The target is an anti-sigma factor antagonist from Candidatus Marinimicrobia, possibly a single domain of that protein. Its binding site is built from helices and adjoining loops, with a hydrophobic patch bordered by serines and charged residues. The binder is a nanobody, and both chains are numbered sequentially rather than by an antibody scheme. Every structure and every effect on binding described here comes from computation, not experiment.

Target sequence: MKYSHDQVGDTLIFRIEEHRLHTALSVEVKEKLDELLQNKEVKNLLFNLSMVKSIDSSGLSSLLFGRRLIADREGKCLIINPQPKVTSLMRIARLDTVFIIHDDEGSALKSL

Starting nanobody: EVQLVESGGGLVQAGGSLRLSCVASGIKFSNALMAWYRQPPGNERDWVATIIEDWIQYADSVKGRFTVSRDNAKNTLYLQMNSLEPEDTATYYCWDFDSQIWGQGTLVTVSS

Modelled complex:
């Protein structure tokens, strides 16, 4: 899986650097999140989806998995720069009320 | 090919109950993201509920009265509607995230 991550304070930025967030990638995402979030100092999670062109139910499940881990720490889970098709599908499912959406990592970090 | 077929609609008096079914074929039904929408006569489609895995979110207007569930063995999504009101009169649609397909709908009429 092509990805990167950074930590800024108590916020983990997780960047998915693949075009398709589907079943196989979703398993890898969950495994990596479980590893990275063993660090209990992390309180907030930002998913950068700017490169993601396509997402399915499994892909959304991996984002909800990360959100659930952060919710146990009373933190926030944000989505950064999802492409218009991804945003539109999330709105139909009303997941845009579950994830806070930002245009870029800078604005997301300021909101925390 | 994906097909979604709703059933269980009908005429019911206010205060009554109905259970709608959405039978799916051609999809990976287990844990799929699915939603219920409704379209009141002469109005736009309104979101009712979303389910992904065991996570469920409801519209405020139906919370506490409607319950979503699924039977993976029958590839069927359910909407249990209790304490029905005339404002619940609509054609009810199920929707599948992965295929982006809508069912043809089932009409629910709630008389006062």
């Amino acid at each position: 899986m092509k990805y990167s991550h950074d930590q800024v304070g108590d916020t983990l930025i997780f960047r998915i650097e693949e075009h398709r967030l589907h079943t196989a990638l979703s398993v890898e995402v969950k495994e990596k999140l479980d590893e990275l979030l063993q660090n209990k100092e992390v309180k907030n999670l930002l998913f950068n989806l700017s490169m993601v062109k396509s997402i399915d139910s499994s892909g959304l499940s991996s984002l909800l998995f990360g959100r659930r881990l952060i919710a146990d720490r009373e933190g926030k889970c944000l989505i950064i720069n999802p492409q218009p098709k991804v945003t539109s599908l999330m709105r139909i499912a009303r997941l845009d009320t579950v994830f806070i959406i930002h245009d870029d990592e800078g604005s997301a970090l300021k909101s925390l | 090919e994906v097909q979604l077929v709703e059933s269980g609609g009908g005429l019911v008096q206010a205060g009554g109950s109905l259970r709608l079914s959405c039978v799916a074929s051609g999809i990976k039904f287990s844990n799929a993201l699915m939603a219920w929408y409704r379209q009141p006569p002469g109005n736009e489609r309104d979101w009712v509920a979303t389910i992904i895995e065991d996570w469920i979110q409801y519209a405020d207007s139906v919370k506490g009265r409607f319950t979503v569930s699924r039977d993976n063995a029958k590839n069927t999504l359910y909407l249990q509607m209790n304490s029905l009101e005339p404002e619940d009169t609509a054609t009810y649609y199920c929707w599948d995230f992965d295929s982006q397909i809508w069912g043809q709908g089932t009409l629910v009429t709630v008389s006062s």

At the outset, the binder's CDR2 loop lays Ile52 and Trp55 on a surface that includes target Leu60, Leu64, Leu95 and Val98. In CDR3, Trp95 and Phe97 cover target Leu89, Ile92 and Ala93 between them, while Asp98 hydrogen bonds to target Ser57. Each change alters the binder, and each mutant is compared with the current lead, initially this starting design.

Gln57→Leu + Trp95→Tyr + Phe97→Tyr is predicted to impair binding. Leu57 trades a hydrogen bond to target Thr97 for hydrophobic contact, and Tyr95 has no steady partner. Tyr97 shifts toward target Ile92 and Ala93, leaving Ile55, Asp56 and Leu60. Thinner CDR3 packing may be the cost, though the three changes cannot be separated.

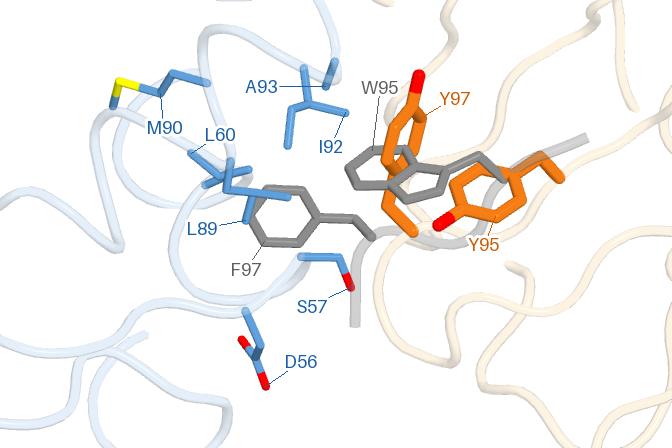
Phe97→Tyr and Trp95→Tyr near target Leu60, Leu89, Ile92 and Ala93, with old side chains gray, new ones orange and target residues blue. Dashes in these pictures mark polar contacts in a single prediction; the text follows the consensus of the predictions, so the two can differ.

Gln100→Trp is predicted to improve binding, and this mutant becomes the current lead. The CDR3 side chain moves from target Leu89 to Ile92, where a broad ring plausibly buries more nonpolar surface. Binder Gln57 gains a hydrogen bond to the target's Arg94 backbone, but three others disappear, so the contacts explain the gain only partly.

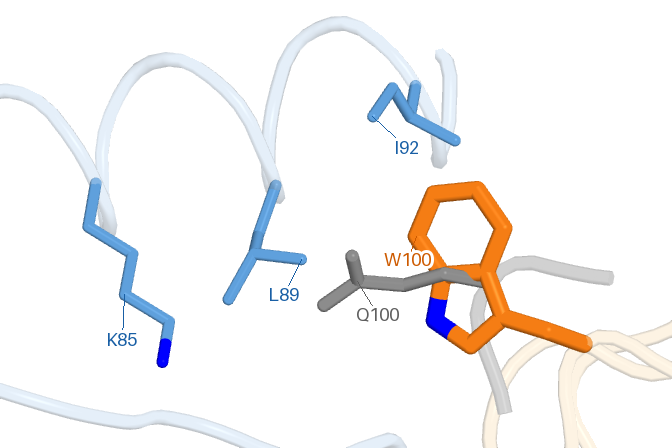
Gln100→Trp beside target Lys85, Leu89 and Ile92.

With Phe97→Leu, the prediction is impaired binding. The ring spans target Asp56, Ser57, Leu60, Leu89, Ile92 and Ala93, whereas leucine keeps only Leu89. In this setting the smaller side chain seems unable to bridge the patch.

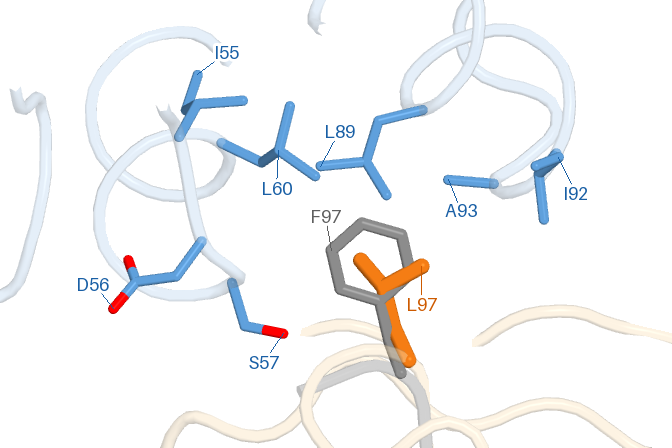
Phe97→Leu among target Asp56, Leu60, Leu89 and Ile92.

Ser30→Gly + Ile52→Leu + Trp55→Phe is predicted to improve binding and is carried forward as the current lead. Binder position 30 has no steady contact either way, and Leu52 keeps isoleucine's partners, target Leu60, Ser61 and Leu64. Where Trp55 has been touching target Leu64 and Arg67, Phe55 meets Leu64, Arg94, Leu95 and Val98. A better hydrophobic fit is plausible, but no single change can take the credit.

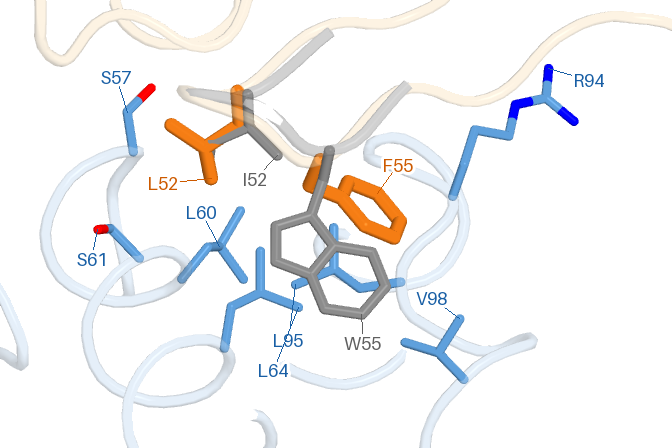
Trp55→Phe and Ile52→Leu against target Leu60, Leu64, Leu95 and Val98.

Next comes Ala32→Gly + Leu52→Ile + Gln57→Asn, which is predicted to impair binding. Binder position 32 still only grazes the target, Ile52 adds contact with target Ser57, and Asn57 hydrogen bonds to the target's Arg94 backbone instead of resting against that residue. Binder Phe97 loses target Ile92, but the contacts offer no clear cause.

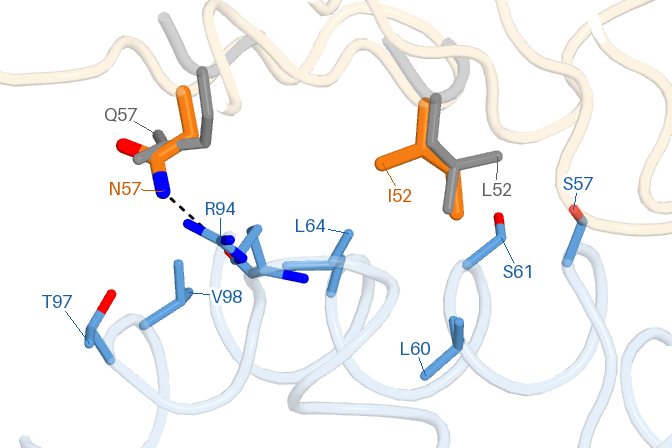
Leu52→Ile and Gln57→Asn with target Leu60, Leu64 and Arg94.

Leu52→Gln + Phe55→Trp + Asp98→His is predicted to impair binding severely. The mutant has no reliable modelled pose, so its contacts cannot be read. It replaces both a hydrophobic residue on target Leu60 and Leu64 and the hydrogen-bonding partner of target Ser57, and either loss could matter.

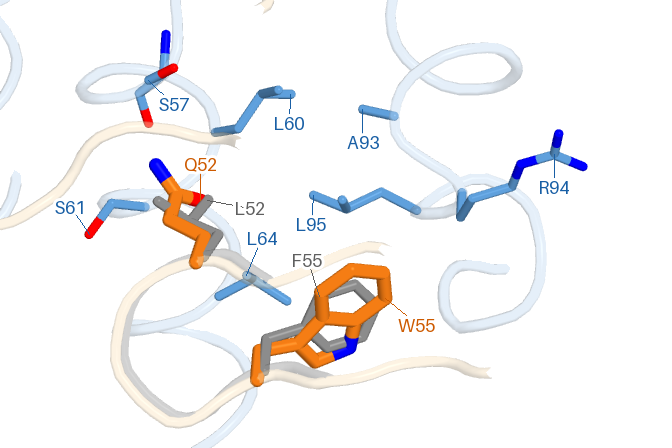
Phe55→Trp and Leu52→Gln, laid onto the earlier design's pose, near target Leu60, Leu64 and Leu95.

Phe97→Leu, now made on the lead with the altered CDR2, is again predicted to impair binding. Leucine once more reaches only target Leu89, giving up Asp56, Leu60, Ile92 and Ala93.

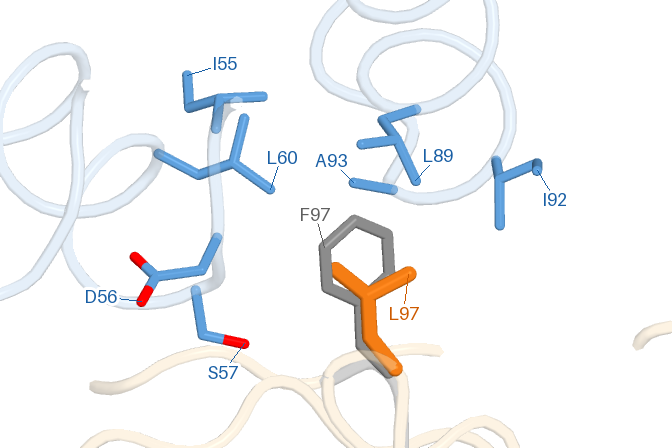
Phe97→Leu facing target Leu60, Leu89, Ile92 and Ala93.

For Asn31→His + Trp95→Met + Asp98→Gln, binding is predicted to be greatly impaired. His31 gains a backbone hydrogen bond to target Ser57, but Gln98 loses both of aspartate's bonds to that serine. Met95 also lets go of target Ile92. Two CDR3 footholds vanish together, which probably outweighs the new bond.

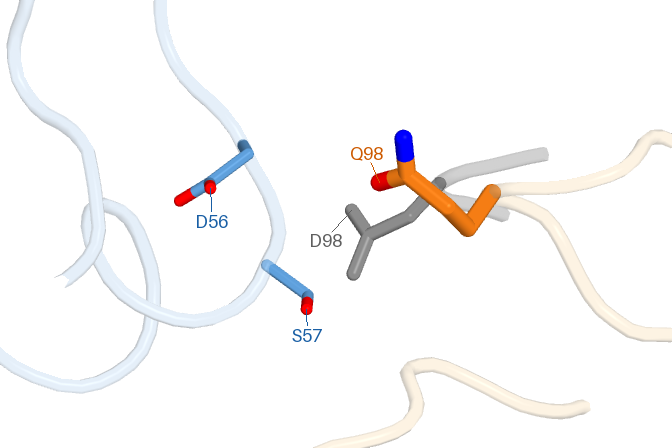
Asp98→Gln beside target Asp56 and Ser57.

Leu52→Ile + Gln57→Leu + Phe97→Leu is predicted to impair binding. Ile52 keeps the same partners and Leu57 adds target Val98, while Leu97 again touches only target Leu89. Given its effect alone on this lead, Leu97 is the likeliest cause.

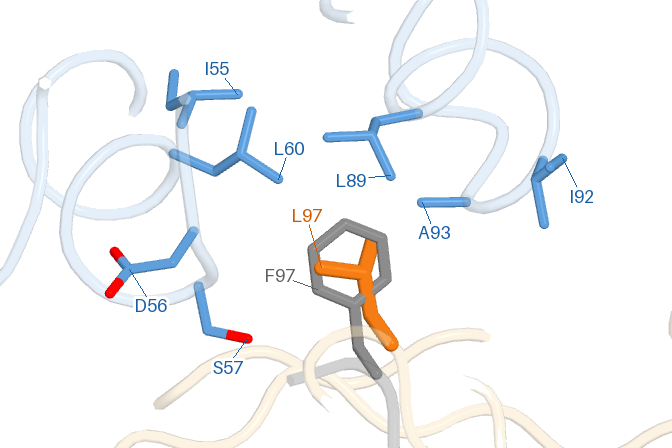
Phe97→Leu with target Asp56, Leu60 and Leu89.

Leu52→Glu on its own is predicted to impair binding sharply. Glutamate hydrogen bonds to target Ser61 and still touches Leu64, but loses Leu60. A carboxylate pressed against leucine must shed water, a cost that one hydrogen bond probably cannot repay.

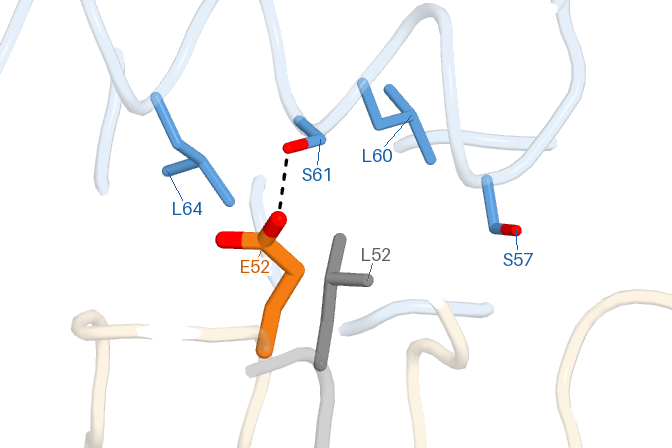
Leu52→Glu at target Leu60, Ser61 and Leu64.

Thr50→Tyr + Glu53→Lys + Phe97→Met is predicted to impair binding by a wide margin. Tyr50 gains packing on target Ala93 and Leu95, but Lys53 gives up a hydrogen bond to target Ser61 and brings positive charge near target Lys30. Met97 loses target Ile92 and Ala93. Repulsion and lost packing may both contribute.

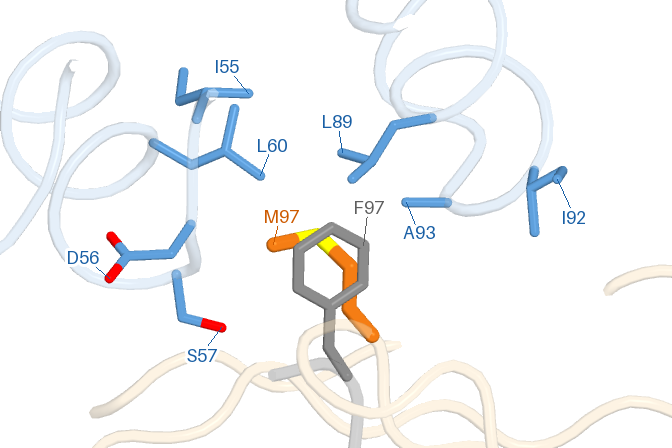
Phe97→Met near target Leu60, Leu89, Ile92 and Ala93.

Thr50→Asp leaves predicted binding essentially unchanged, so the current lead stays. Both side chains merely brush target Ala93 and Arg94, which may be why a charge is tolerated here.

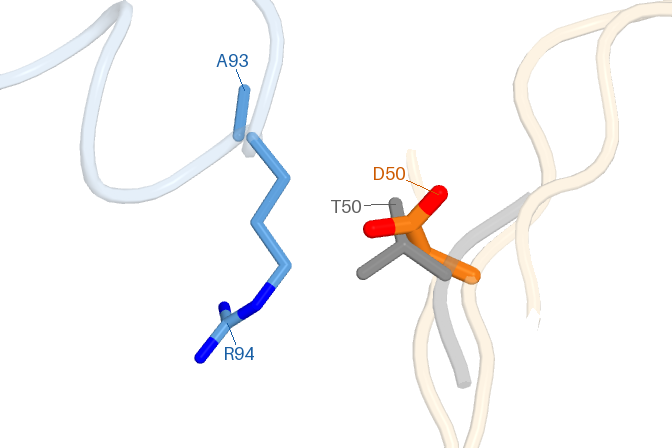
Thr50→Asp next to target Ala93 and Arg94.

Asp98→Ile is predicted to impair binding markedly. Isoleucine removes a like-charge pairing with target Asp56 and rests against that residue, but it cannot replace the hydrogen bonds to the side chain and backbone of target Ser57. This single change suggests that those bonds are worth more than the repulsion costs.

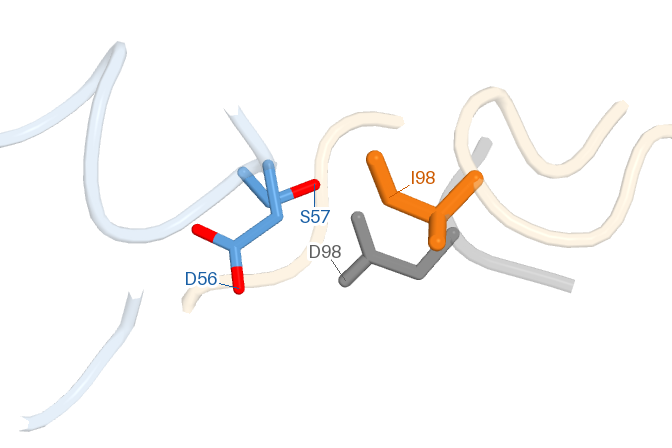
Asp98→Ile against target Asp56 and Ser57.

Phe55→Arg is predicted to impair binding. Arginine still reaches target Leu64 and Val98, but loses Arg94 and Leu95 and sits near the like charge of Arg67. A hydrophobic surface rimmed by arginines is probably a poor home for another positive charge.

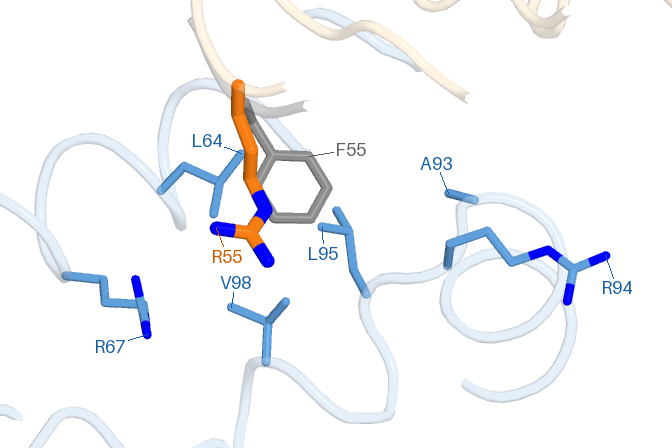
Phe55→Arg among target Leu64, Arg67, Leu95 and Val98.

Asn31→Ser makes no appreciable difference to predicted binding and is not kept. Both versions of this CDR1 residue only skim the target around Ser57, so there is little to gain or lose.

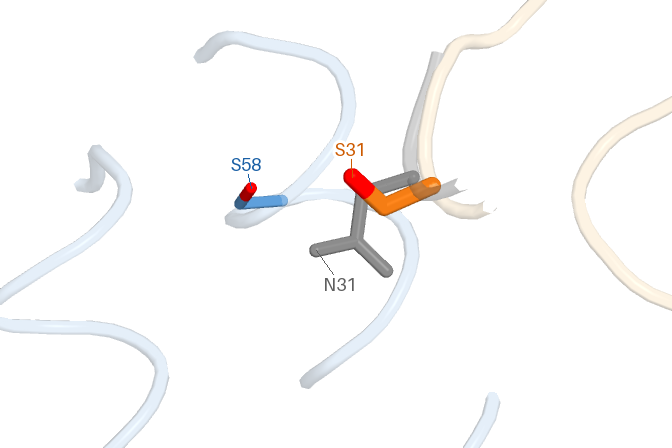
Asn31→Ser near target Ser58.

Ala32→Pro + Leu52→Arg + Asp98→Thr is predicted to impair binding drastically. No dependable pose emerges, so the contacts give no explanation. The mutant does, however, alter binder positions 52 and 98, each already shown to be sensitive on its own.

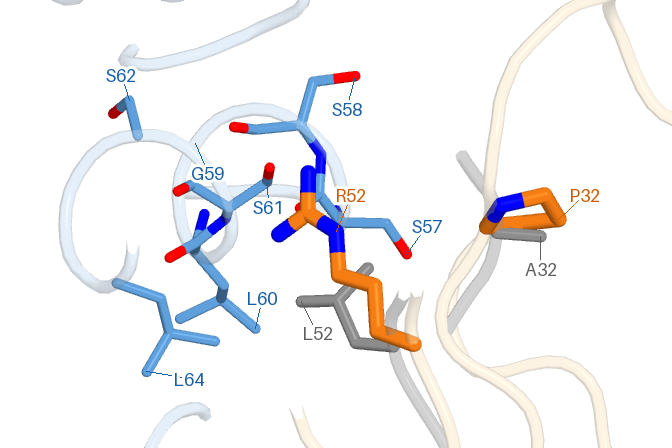
Leu52→Arg and Ala32→Pro, laid onto the earlier design's pose, by target Ser57, Leu60, Ser61 and Leu64.

Ala32→Gly + Phe97→Leu + Trp100→Glu is predicted to improve binding and becomes the current lead. Gly32 barely reaches the target. Glu100 leaves target Ile92, forms a salt bridge with Lys85 and lies against Leu89. Leu97 now sits on target Asp56 and Leu60 rather than Leu89, while binder Tyr37 takes up Ile92 and binder Thr50 hydrogen bonds to the target's Ala93 backbone. Since Leu97 alone is unfavorable, its new companions seem to compensate for it or let it settle differently. The salt bridge is an appealing explanation, but it is never tested alone.

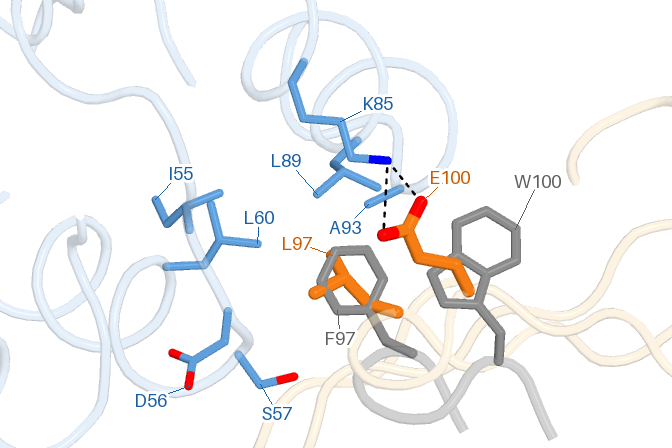
Phe97→Leu and Trp100→Glu with target Asp56, Leu60, Lys85 and Leu89.

This last mutant is the best overall and is predicted to bind far better than the start, with a confidently modelled interface. It carries Ser30→Gly + Ala32→Gly + Ile52→Leu + Trp55→Phe + Phe97→Leu + Gln100→Glu.

Final nanobody: EVQLVESGGGLVQAGGSLRLSCVASGIKFGNGLMAWYRQPPGNERDWVATILEDFIQYADSVKGRFTVSRDNAKNTLYLQMNSLEPEDTATYYCWDLDSEIWGQGTLVTVSS

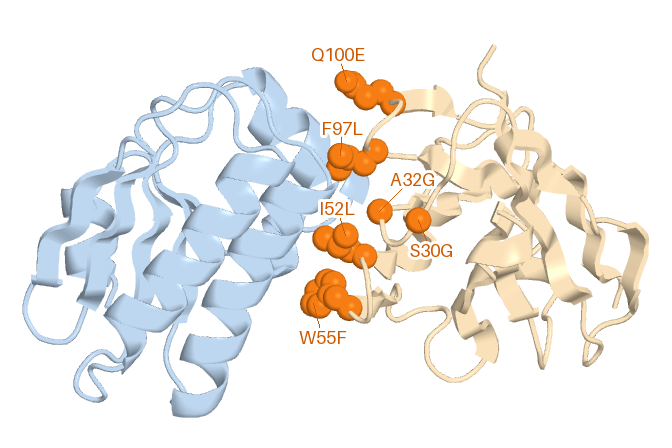
The whole final complex, with the target pale blue, the binder pale orange and side chains that differ from the start as orange spheres.

Against this target, the predictions favor a hydrophobic core edged with well-placed polar groups. In CDR2 they favor Leu52 on target Leu60 and Leu64, and Phe55 on target Leu64, Leu95 and Val98. In CDR3, Asp98 hydrogen bonds to target Ser57, and every mutant replacing it fares far worse. Binder Trp95, helped by framework Tyr37 and Trp102, covers target Leu89, Ile92 and Ala93, although it is never changed alone. At the rim of the final model, binder Glu53 bonds to target Ser61, and binder Asp54 and Glu100 pair with target Arg68 and Lys85.

Binder positions 97 and 100 are best considered together: phenylalanine is favored over leucine alongside Trp100, while leucine is accepted in the company of Glu100 and Gly32. Binder positions 31 and 50 tolerate the single polar changes tried. The predictions argue against charge at binder position 52, positive charge at 55 and possibly 53, and any change that gives up the hydrogen bonds from Asp98 to target Ser57.